# Reshaping a Nanobody Surface Against an Rrf2 Family Regulator

The target is an Rrf2 family transcriptional regulator from Candidatus Magasanikbacteria.

Target sequence: MFLINKQVDYAVQFLLVLASLPKKESLSLRIFSQNRNISFLFLQKIARALKAAGFIDASKGVRGGYFLKVDSQEITLKTVVEALEGKYNALACMKDSYDCPVTQLCLSKNVLSQVQMDILHTMEKYTLSKMATYK

Starting nanobody sequence: QVQLVESGGGLVQAGGSLRLSCAASGFTFSIPSMWWYRQAPGKEREWVAAILIFNGDTWYADSVKGRFTISRDNAKNTVYLQMNSLKPEDTAVYYCNVSSISSSGGRQSYWGQGTQVTVSA

This is the structural model for those sequences.
């Protein structure tokens, strides 16, 4: 499964827009979806995941909408991917709950564990505020 | 220091047009967005239109979609709100806002003083 997909892409776009709102303002999913070819149901799924991760919260009142709950430096590409897709594992045997029957003899696990750590480290470098600096 | 100056407000008959300007100076932000808000007497301030300056993405409130157009002139650091087919319910003080994320992660937000738009029946 490729970790950076349309769901992650739209989540980052939504988070960047929320982070650029005036203080105490919120944006509805209906407004965010203007001029975007994306289903409202798909956006609702993204918003639920981002809210469950503690990145956004729903605004009370007639206008509704969402606002950014944490500072933009507290959100990284890694934490967005984890909120949407779960923790990244290059191999099934690297998952916390997986018992590999050949763990002591598996030479490729050491190399792929290093690749996994490098990928996660790279994704952690990209805070929401850093992602905002790219064009 | 960031400074925002709105202009172009005034009195206009229903069905008429006005063009508001928001001239901005002193930006140090990496990705500014510019927002038009309005506040009618006795009502809460509401957003009207927004533009992300770096890529030109635009959004509109349903009440103005199709009648108002937000645009930019990066050379003058100015954002415009073209208001066509004006209605009495568009009467409000219109405010320009600039918001951005700083590289240190803080949110920066600035408001102009506002410009009055009055639409007579």
């Amino acid at each position: 499964m490729f970790l950076i997909n349309k769901q992650v892409d739209y989540a980052v776009q939504f988070l960047l827009v929320l982070a650029s709102l005036p203080k105490k303002e919120s944006l509805s999913l209906r407004i965010f979806s203007q001029n975007r070819n994306i289903s409202f149901l798909f956006l609702q799924k993204i918003a639920r995941a981002l809210k469950a991760a503690g990145f956004i919260d729903a605004s009370k009142g007639v206008r509704g909408g969402y606002f950014l709950k944490v500072d933009s430096q507290e959100i990284t590409l890694k934490t967005v991917v984890e909120a949407l897709e779960g923790k990244y594992n290059a191999l099934a045997c690297m998952k916390d709950s997986y018992d590999c029957p050949v763990t002591q003899l598996c030479l490729s696990k050491n190399v792929l564990s290093q690749v996994q750590m490098d990928i996660l480290h790279t994704m952690e470098k990209y805070t929401l505020s850093k992602m905002a600096t790219y064009k | 220091q960031v400074q925002l100056v709105e202009s172009g407000g005034g009195l206009v008959q229903a069905g008429g047009s006005l063009r508001l300007s928001c001239a901005a100076s002193g930006f140090t932000f990496s990705i500014p967005s510019m927002w038009w808000y309005r506040q009618a007497p006795g009502k809460e301030r509401e957003w009207v239109a927004a533009i992300l300056i770096f890529n030109g993405d635009t959004w509109y409130a349903d009440s103005v979609k199709g009648r108002f157009t937000i645009s930019r002139d990066n050379a003058k650091n100015t954002v415009y709100l073209q208001m066509n087919s004006l209605k009495p319910e568009d009467t409000a003080v219109y405010y320009c806002n600039v918001s951005s994320i700083s590289s240190s992660g803080g949110r920066q937000s600035y408001w102009g003083q506002g410009t009055q738009v009055t639409v007579s029946a």

Every structure and every effect on binding described here is a computer prediction, and none has been measured.

## S104G

What happens when S104, in the nanobody's CDR3 loop, becomes glycine, with residues counted straight along the chain shown? The substitution is predicted to leave the stability of the complex about where it was, so the starting design remains the reference.

In the reference, the backbone of S104 hydrogen-bonds to the target's Q73. In the model of the variant that bond is gone, and G104 merely sits close to Q73. Since losing the bond costs almost nothing in the prediction, it probably contributes little.

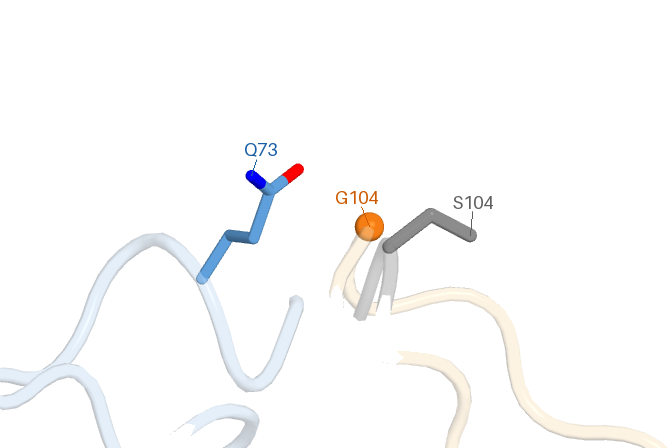
Close-up of S104G, with the old side chain in gray, the new one in orange and the target's Q73 in blue. Each close-up shows one of several predicted models, with close polar atoms joined by dashes; some don't hold up in repeat predictions, and the text doesn't count them.

## S33K and S109R

Now two serines change together: S33 in CDR1 becomes lysine, and S109 in CDR3 becomes arginine. Can the interface take two long, positively charged side chains? The pair is predicted to destabilize the complex by a large margin, and the reference is unchanged.

Before the change, S33 lies near the target's S20, and S109 lies near the target's P22 and K23, both in light contact. The variant has no trustworthy modelled placement, so its new contacts can't be read. One possible reason is charge: R109 would arrive beside K23, which is also positive. The step doesn't show how the harm divides between the two substitutions.

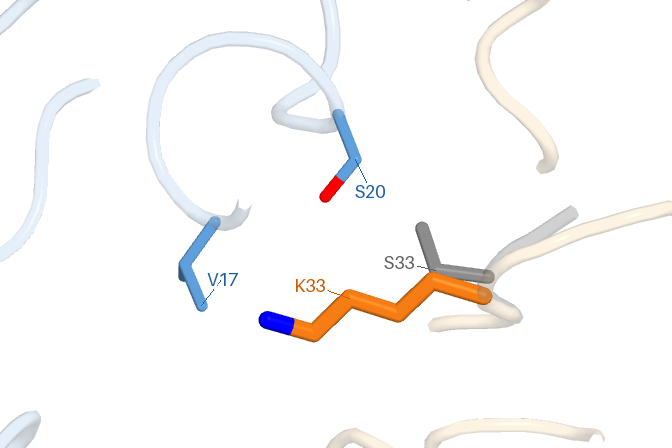
Close-up of S33K, with the variant laid onto the earlier design's pose and the target's V17 and S20 drawn.

## I101S, S103P and S109N

What if three CDR3 positions change at once, with I101 becoming serine, S103 proline and S109 asparagine? This step is expected to hurt binding, and the reference stays as it is.

I101 is the most engaged of the three, its side chain resting against A19, S129 and A132 of the target. S103 has only slight contact with Q73 and S129, and S109 with P22 and K23. The variant's pose is again too uncertain to interpret. A likely contributor is I101S, because serine is smaller and more polar than isoleucine and offers less to a surface that includes two alanines. The other two substitutions can't be ruled out.

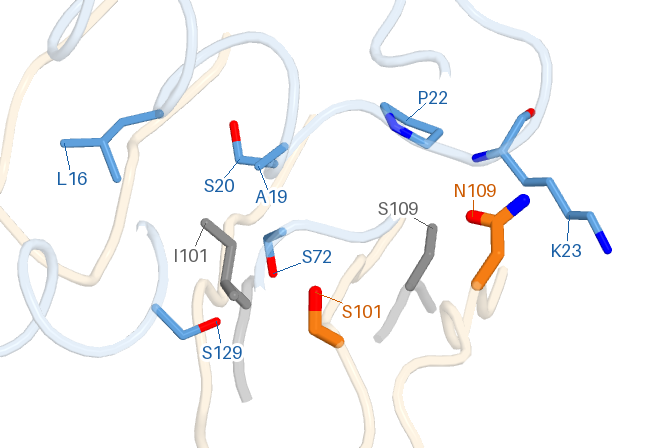
Close-up of I101S and S109N, with the target's L16, A19, S20, P22, K23, S72 and S129 drawn.

## S99N and R107S

Two more CDR3 residues: does the complex tolerate S99 as asparagine and R107 as serine? The prediction says it is destabilized, and the reference holds.

In the reference, S99 packs against the target's S20. R107 does more: its side chain hydrogen-bonds to the backbone of L18, A19 and L21, and it also lies against A19. No dependable pose exists for the variant. Serine is far shorter than arginine, so it probably can't span the same stretch of target backbone, though S99N may share the blame.

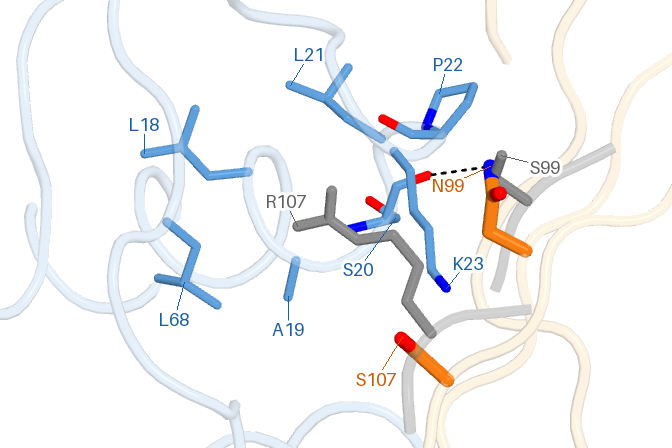
Close-up of S99N and R107S, with the target's L18, A19, S20, L21, P22, K23 and L68 drawn.

## N55D, S99T and Q108D

Consider N55 in CDR2 becoming aspartate, while in CDR3 S99 becomes threonine and Q108 becomes aspartate. Do two new negative charges and one extra methyl group help? Together they are predicted to stabilize the complex plainly, and this triple variant becomes the new reference.

N55 has no steady target contact beforehand, whereas D55 forms a salt bridge with the target's R36. T99 leaves S20 and packs on L21 and P22. Residue 108 has no steady contact before or after. The binder also shifts: W35, Y37 and W47 now engage the target's E25, while Y37 gives up P22, W47 gives up I31, and the backbone bond from Y60 to Q34 disappears. The opposite charges of D55 and R36 offer a plausible reason for the gain, but no variant tests that substitution alone.

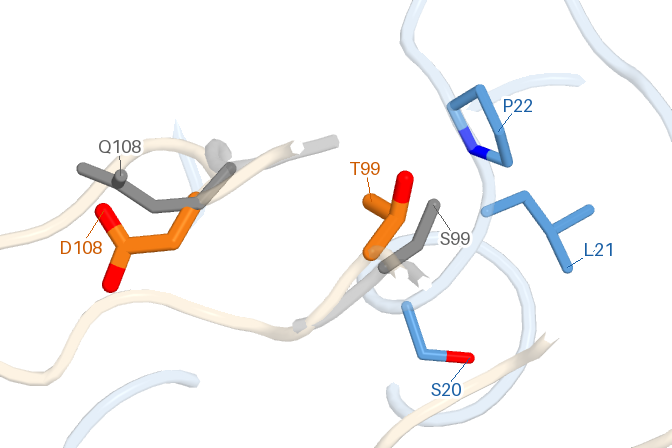
Close-up of S99T and Q108D, with the target's S20, L21 and P22 drawn.

## F29Y, I101Y and S104M

Could larger or more polar side chains improve the new reference? F29 in CDR1 and I101 in CDR3 both become tyrosine, and S104 in CDR3 becomes methionine. The step is expected to hurt, and the reference is kept.

I101 now touches L16, A19, S20, S129 and A132 of the target. Y101 keeps A19, S129 and A132, adds T133 and a side-chain hydrogen bond to the backbone of A19, but loses L16 and S20. M104 lacks the backbone bond to Q73, and Y29 loses a faint contact with K135. The pose moves, with W35 gaining V17 and hydrogen bonds to S20, while S30 and I31 lose their packing. Tyrosine's extra bulk may fit poorly at position 101, but the contacts alone don't settle it.

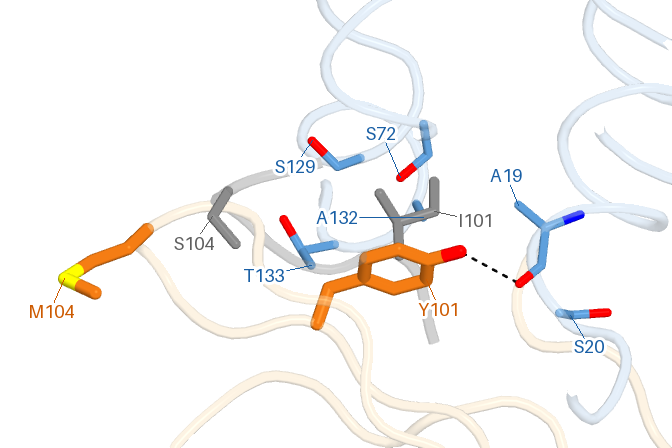
Close-up of I101Y and S104M, with the old binder laid onto the new pose and the target's A19, S20, S72, S129, A132 and T133 drawn.

## T99N, I101P and G106L

What does CDR3 make of T99 as asparagine, I101 as proline and G106 as leucine? The combination is predicted to destabilize the complex severely, so the reference does not move.

In the reference, T99 packs on the target's L21 and P22, I101 covers its broad patch from L16 to A132, and G106 lies near D71 and S72. The variant yields no reliable pose to compare. Proline is rigid and may prevent the loop from adopting the shape it needs, but three substitutions are tangled here.

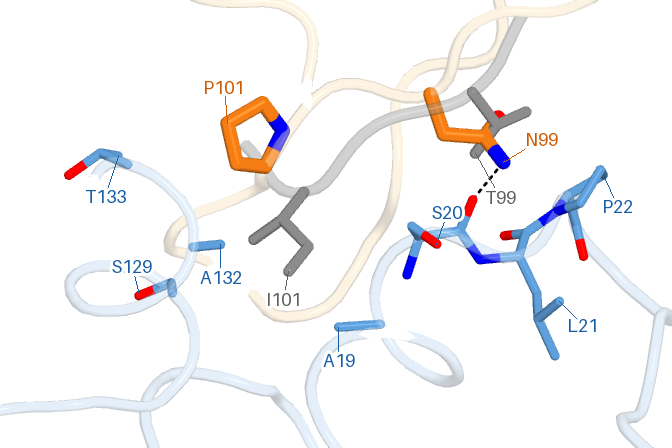
Close-up of I101P and T99N, with the target's A19, S20, L21, P22, S129, A132 and T133 drawn.

## R107V

Here is a cleaner question: what does R107 contribute by itself, if valine takes its place? This lone substitution is predicted to destabilize the complex strongly, and the reference remains.

R107 hydrogen-bonds through its side chain to the backbone of the target's L18 and L21, and packs on P22 and K23. V107 keeps only the packing on K23. The pose shifts, and although W35, Y37 and W47 pick up contacts with S20, P22 and I31, they don't make up the loss. Valine's side chain cannot hydrogen-bond, which probably accounts for much of the damage.

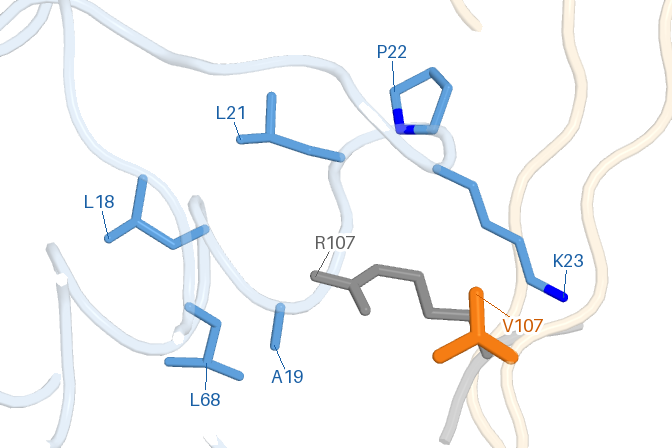
Close-up of R107V, with the target's L18, A19, L21, P22, K23 and L68 drawn.

## W59Y and R107Q

If valine lacks hydrogen-bonding ability, does glutamine at 107 serve, with W59 in CDR2 becoming tyrosine in the same step? The pair is expected to hurt, and the reference carries on.

Q107 does hydrogen-bond to the backbone of the target's A19 and L21, but it loses L18 and the packing on P22 and K23. W59 trades L21, L27 and I31 for a new set as Y59: V17, F32, N35 and R36, including a hydrogen bond to R36. On paper that looks like a fair exchange, so the contacts don't fully explain the result. Glutamine is shorter than arginine and uncharged, which may make it an incomplete substitute.

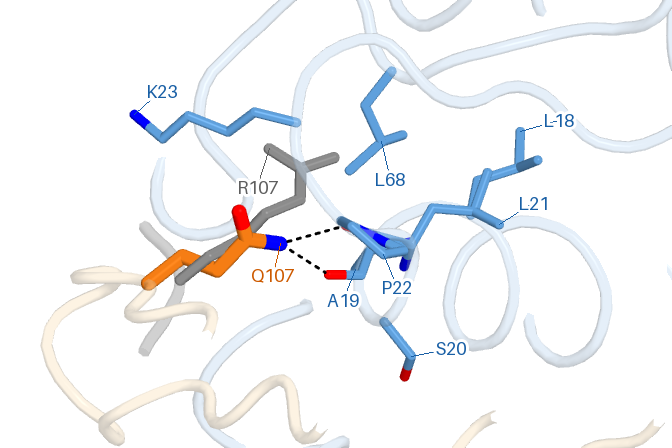
Close-up of R107Q, with the target's L18, A19, S20, L21, P22, K23 and L68 drawn.

## I101A, S103T and G106V

Suppose I101 shrinks to alanine while its CDR3 neighbors S103 and G106 grow into threonine and valine. Does the loop rebalance? The prediction is a less stable complex, and the reference stands.

A101 loses all five of isoleucine's packing partners and only grazes T133. T103 gains a backbone hydrogen bond to the target's S129 and packs on T133, while V106 has no steady contact. Alanine is probably too small to replace isoleucine's greasy surface, and the gains at 103 don't compensate.

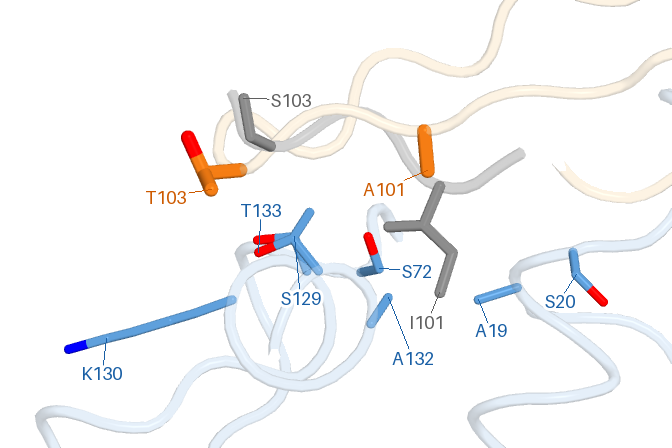
Close-up of I101A and S103T, with the target's A19, S20, S72, S129, K130, A132 and T133 drawn.

## T99L, S100Y and R107V

Can a greasier CDR3, with T99 as leucine and S100 as tyrosine, accommodate valine at 107? The step is predicted to destabilize the complex greatly, leaving the reference in place.

T99 starts on L21 and P22, S100 close to A19 and S20, and R107 in its usual hydrogen bonds to the target backbone. The variant has no dependable pose. Since R107V is strongly harmful alone, it probably weighs heavily here too, and the step says little about L99 or Y100.

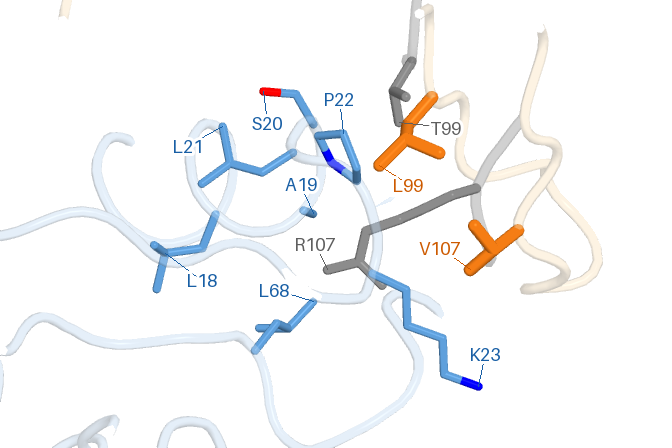
Close-up of R107V and T99L, with the variant laid onto the earlier design's pose and the target's L18, A19, S20, L21, P22, K23 and L68 drawn.

## G105L and G106R

Two adjacent CDR3 glycines, G105 and G106, become leucine and arginine. Is there room for side chains here? The substitutions are expected to hurt, and the reference is retained.

Both glycines lie close to the target's D71 and S72 without firm contact. L105 gains a backbone hydrogen bond to D71 and packs on it, while R106 ends up near K23. W59 also gains V17 and F32 as the pose shifts. More contact, then, does not mean a better prediction. A nonpolar leucine against a charged aspartate may be a poor match, though R106 could matter as well.

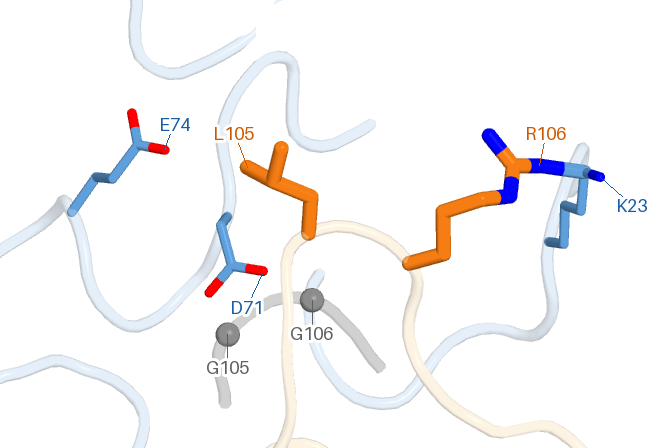
Close-up of G105L and G106R, with the old binder laid onto the new pose and the target's K23, D71 and E74 drawn.

## S30P and P32V

What if CDR1 loses one proline and gains another, with S30 becoming proline and P32 becoming valine? The pair is predicted to stabilize the complex, and it joins the reference.

S30 packs on the target's A132, while P30 packs on T133. P32 has no steady contact, but V32 rests on S20 and A132. With the shift, S33 reaches S20, Y37 regains P22 and W47 regains I31. I31 loses L16 and A132, just as it does in several weaker variants, so that loss alone cannot be what weakens them. Valine's nonpolar side chain plausibly suits A132, but the two substitutions aren't separated.

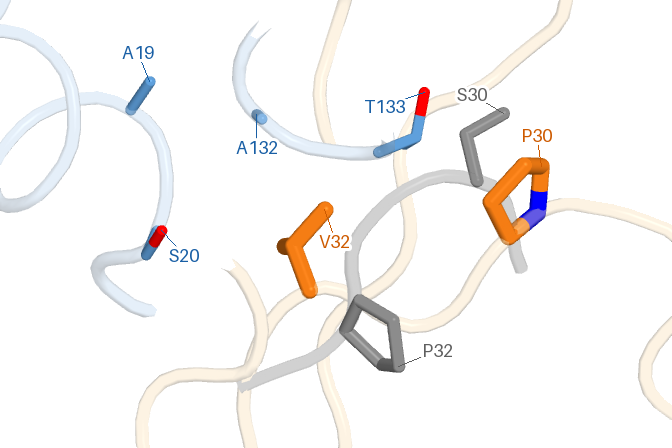
Close-up of S30P and P32V, with the old binder laid onto the new pose and the target's A19, S20, A132 and T133 drawn.

## L52F

A single change in CDR2: does phenylalanine do better than leucine at position 52? It is expected to help, and L52F becomes part of the reference.

L52 packs on the target's V17, and F52 packs on both V17 and S20. Elsewhere, Y37 loses E25, W47 loses I31, and R107 loses a backbone hydrogen bond to K23. The larger aromatic ring probably covers more of the surface, enough to outweigh those losses.

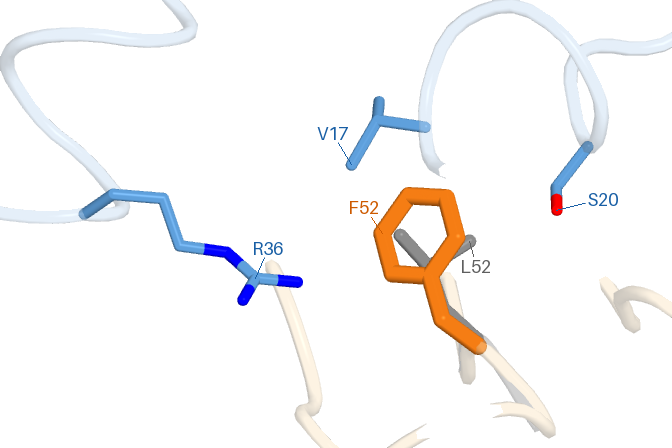
Close-up of L52F, with the target's V17, S20 and R36 drawn.

## P30N, V32Y and T99E

Finally, can the reference absorb P30 as asparagine, V32 as tyrosine and T99 as glutamate? The step is predicted to destabilize the complex badly, and the reference is untouched.

P30 sits on the target's T133, V32 on S20 and A132, and T99 on P22. The variant has no trustworthy pose. A charged glutamate facing nonpolar P22 is a plausible problem, but the step can't assign the harm to one position.

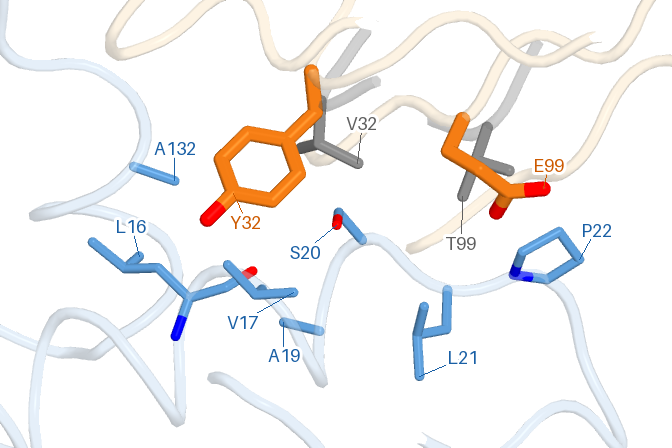
Close-up of V32Y and T99E, with the target's L16, V17, A19, S20, L21, P22 and A132 drawn.

## The Resulting Design

The overall best is therefore the starting nanobody with N55D, S99T, Q108D, S30P, P32V and L52F, predicted to form a far more stable complex than the start.

Final nanobody sequence: QVQLVESGGGLVQAGGSLRLSCAASGFTFPIVSMWWYRQAPGKEREWVAAIFIFDGDTWYADSVKGRFTISRDNAKNTVYLQMNSLKPEDTAVYYCNVTSISSSGGRDSYWGQGTQVTVSA

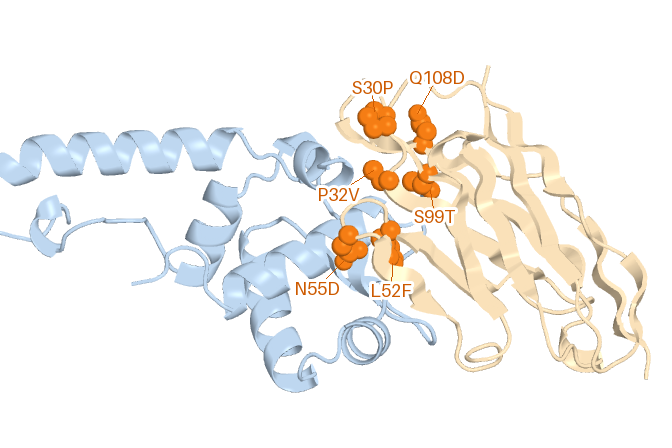
The whole final complex, with the target in pale blue, the binder in pale orange and the side chains that differ from the start as orange spheres.

## What This Target Wants from a Binder

The predictions favor a long, hydrogen-bonding, positively charged side chain at 107, reaching the target backbone at L18 and L21. R107V is the clearest evidence. Serine and glutamine also fare worse, though each comes with another substitution.

They favor nonpolar surface over the patch formed by V17, S20 and A132. Phenylalanine at 52 is supported by a test of its own, while valine at 32 is supported only alongside P30. At 101, isoleucine outlasts serine, tyrosine, proline and alanine, always in mixed steps, so keeping a mid-sized greasy residue there is sensible but not proven.

Near R36, negative charge looks welcome: D55 and D57 both form salt bridges with it in the final model, although N55D is never tested alone. At 99, threonine against P22 accompanies a gain, and asparagine, leucine and glutamate all appear in losing combinations.

What should be avoided? Above all, giving up R107. With less certainty, the predictions also disfavor added positive charge at 33 and 109 together, and bulk at the glycines 105 and 106. S104 looks more forgiving, since glycine there changes little.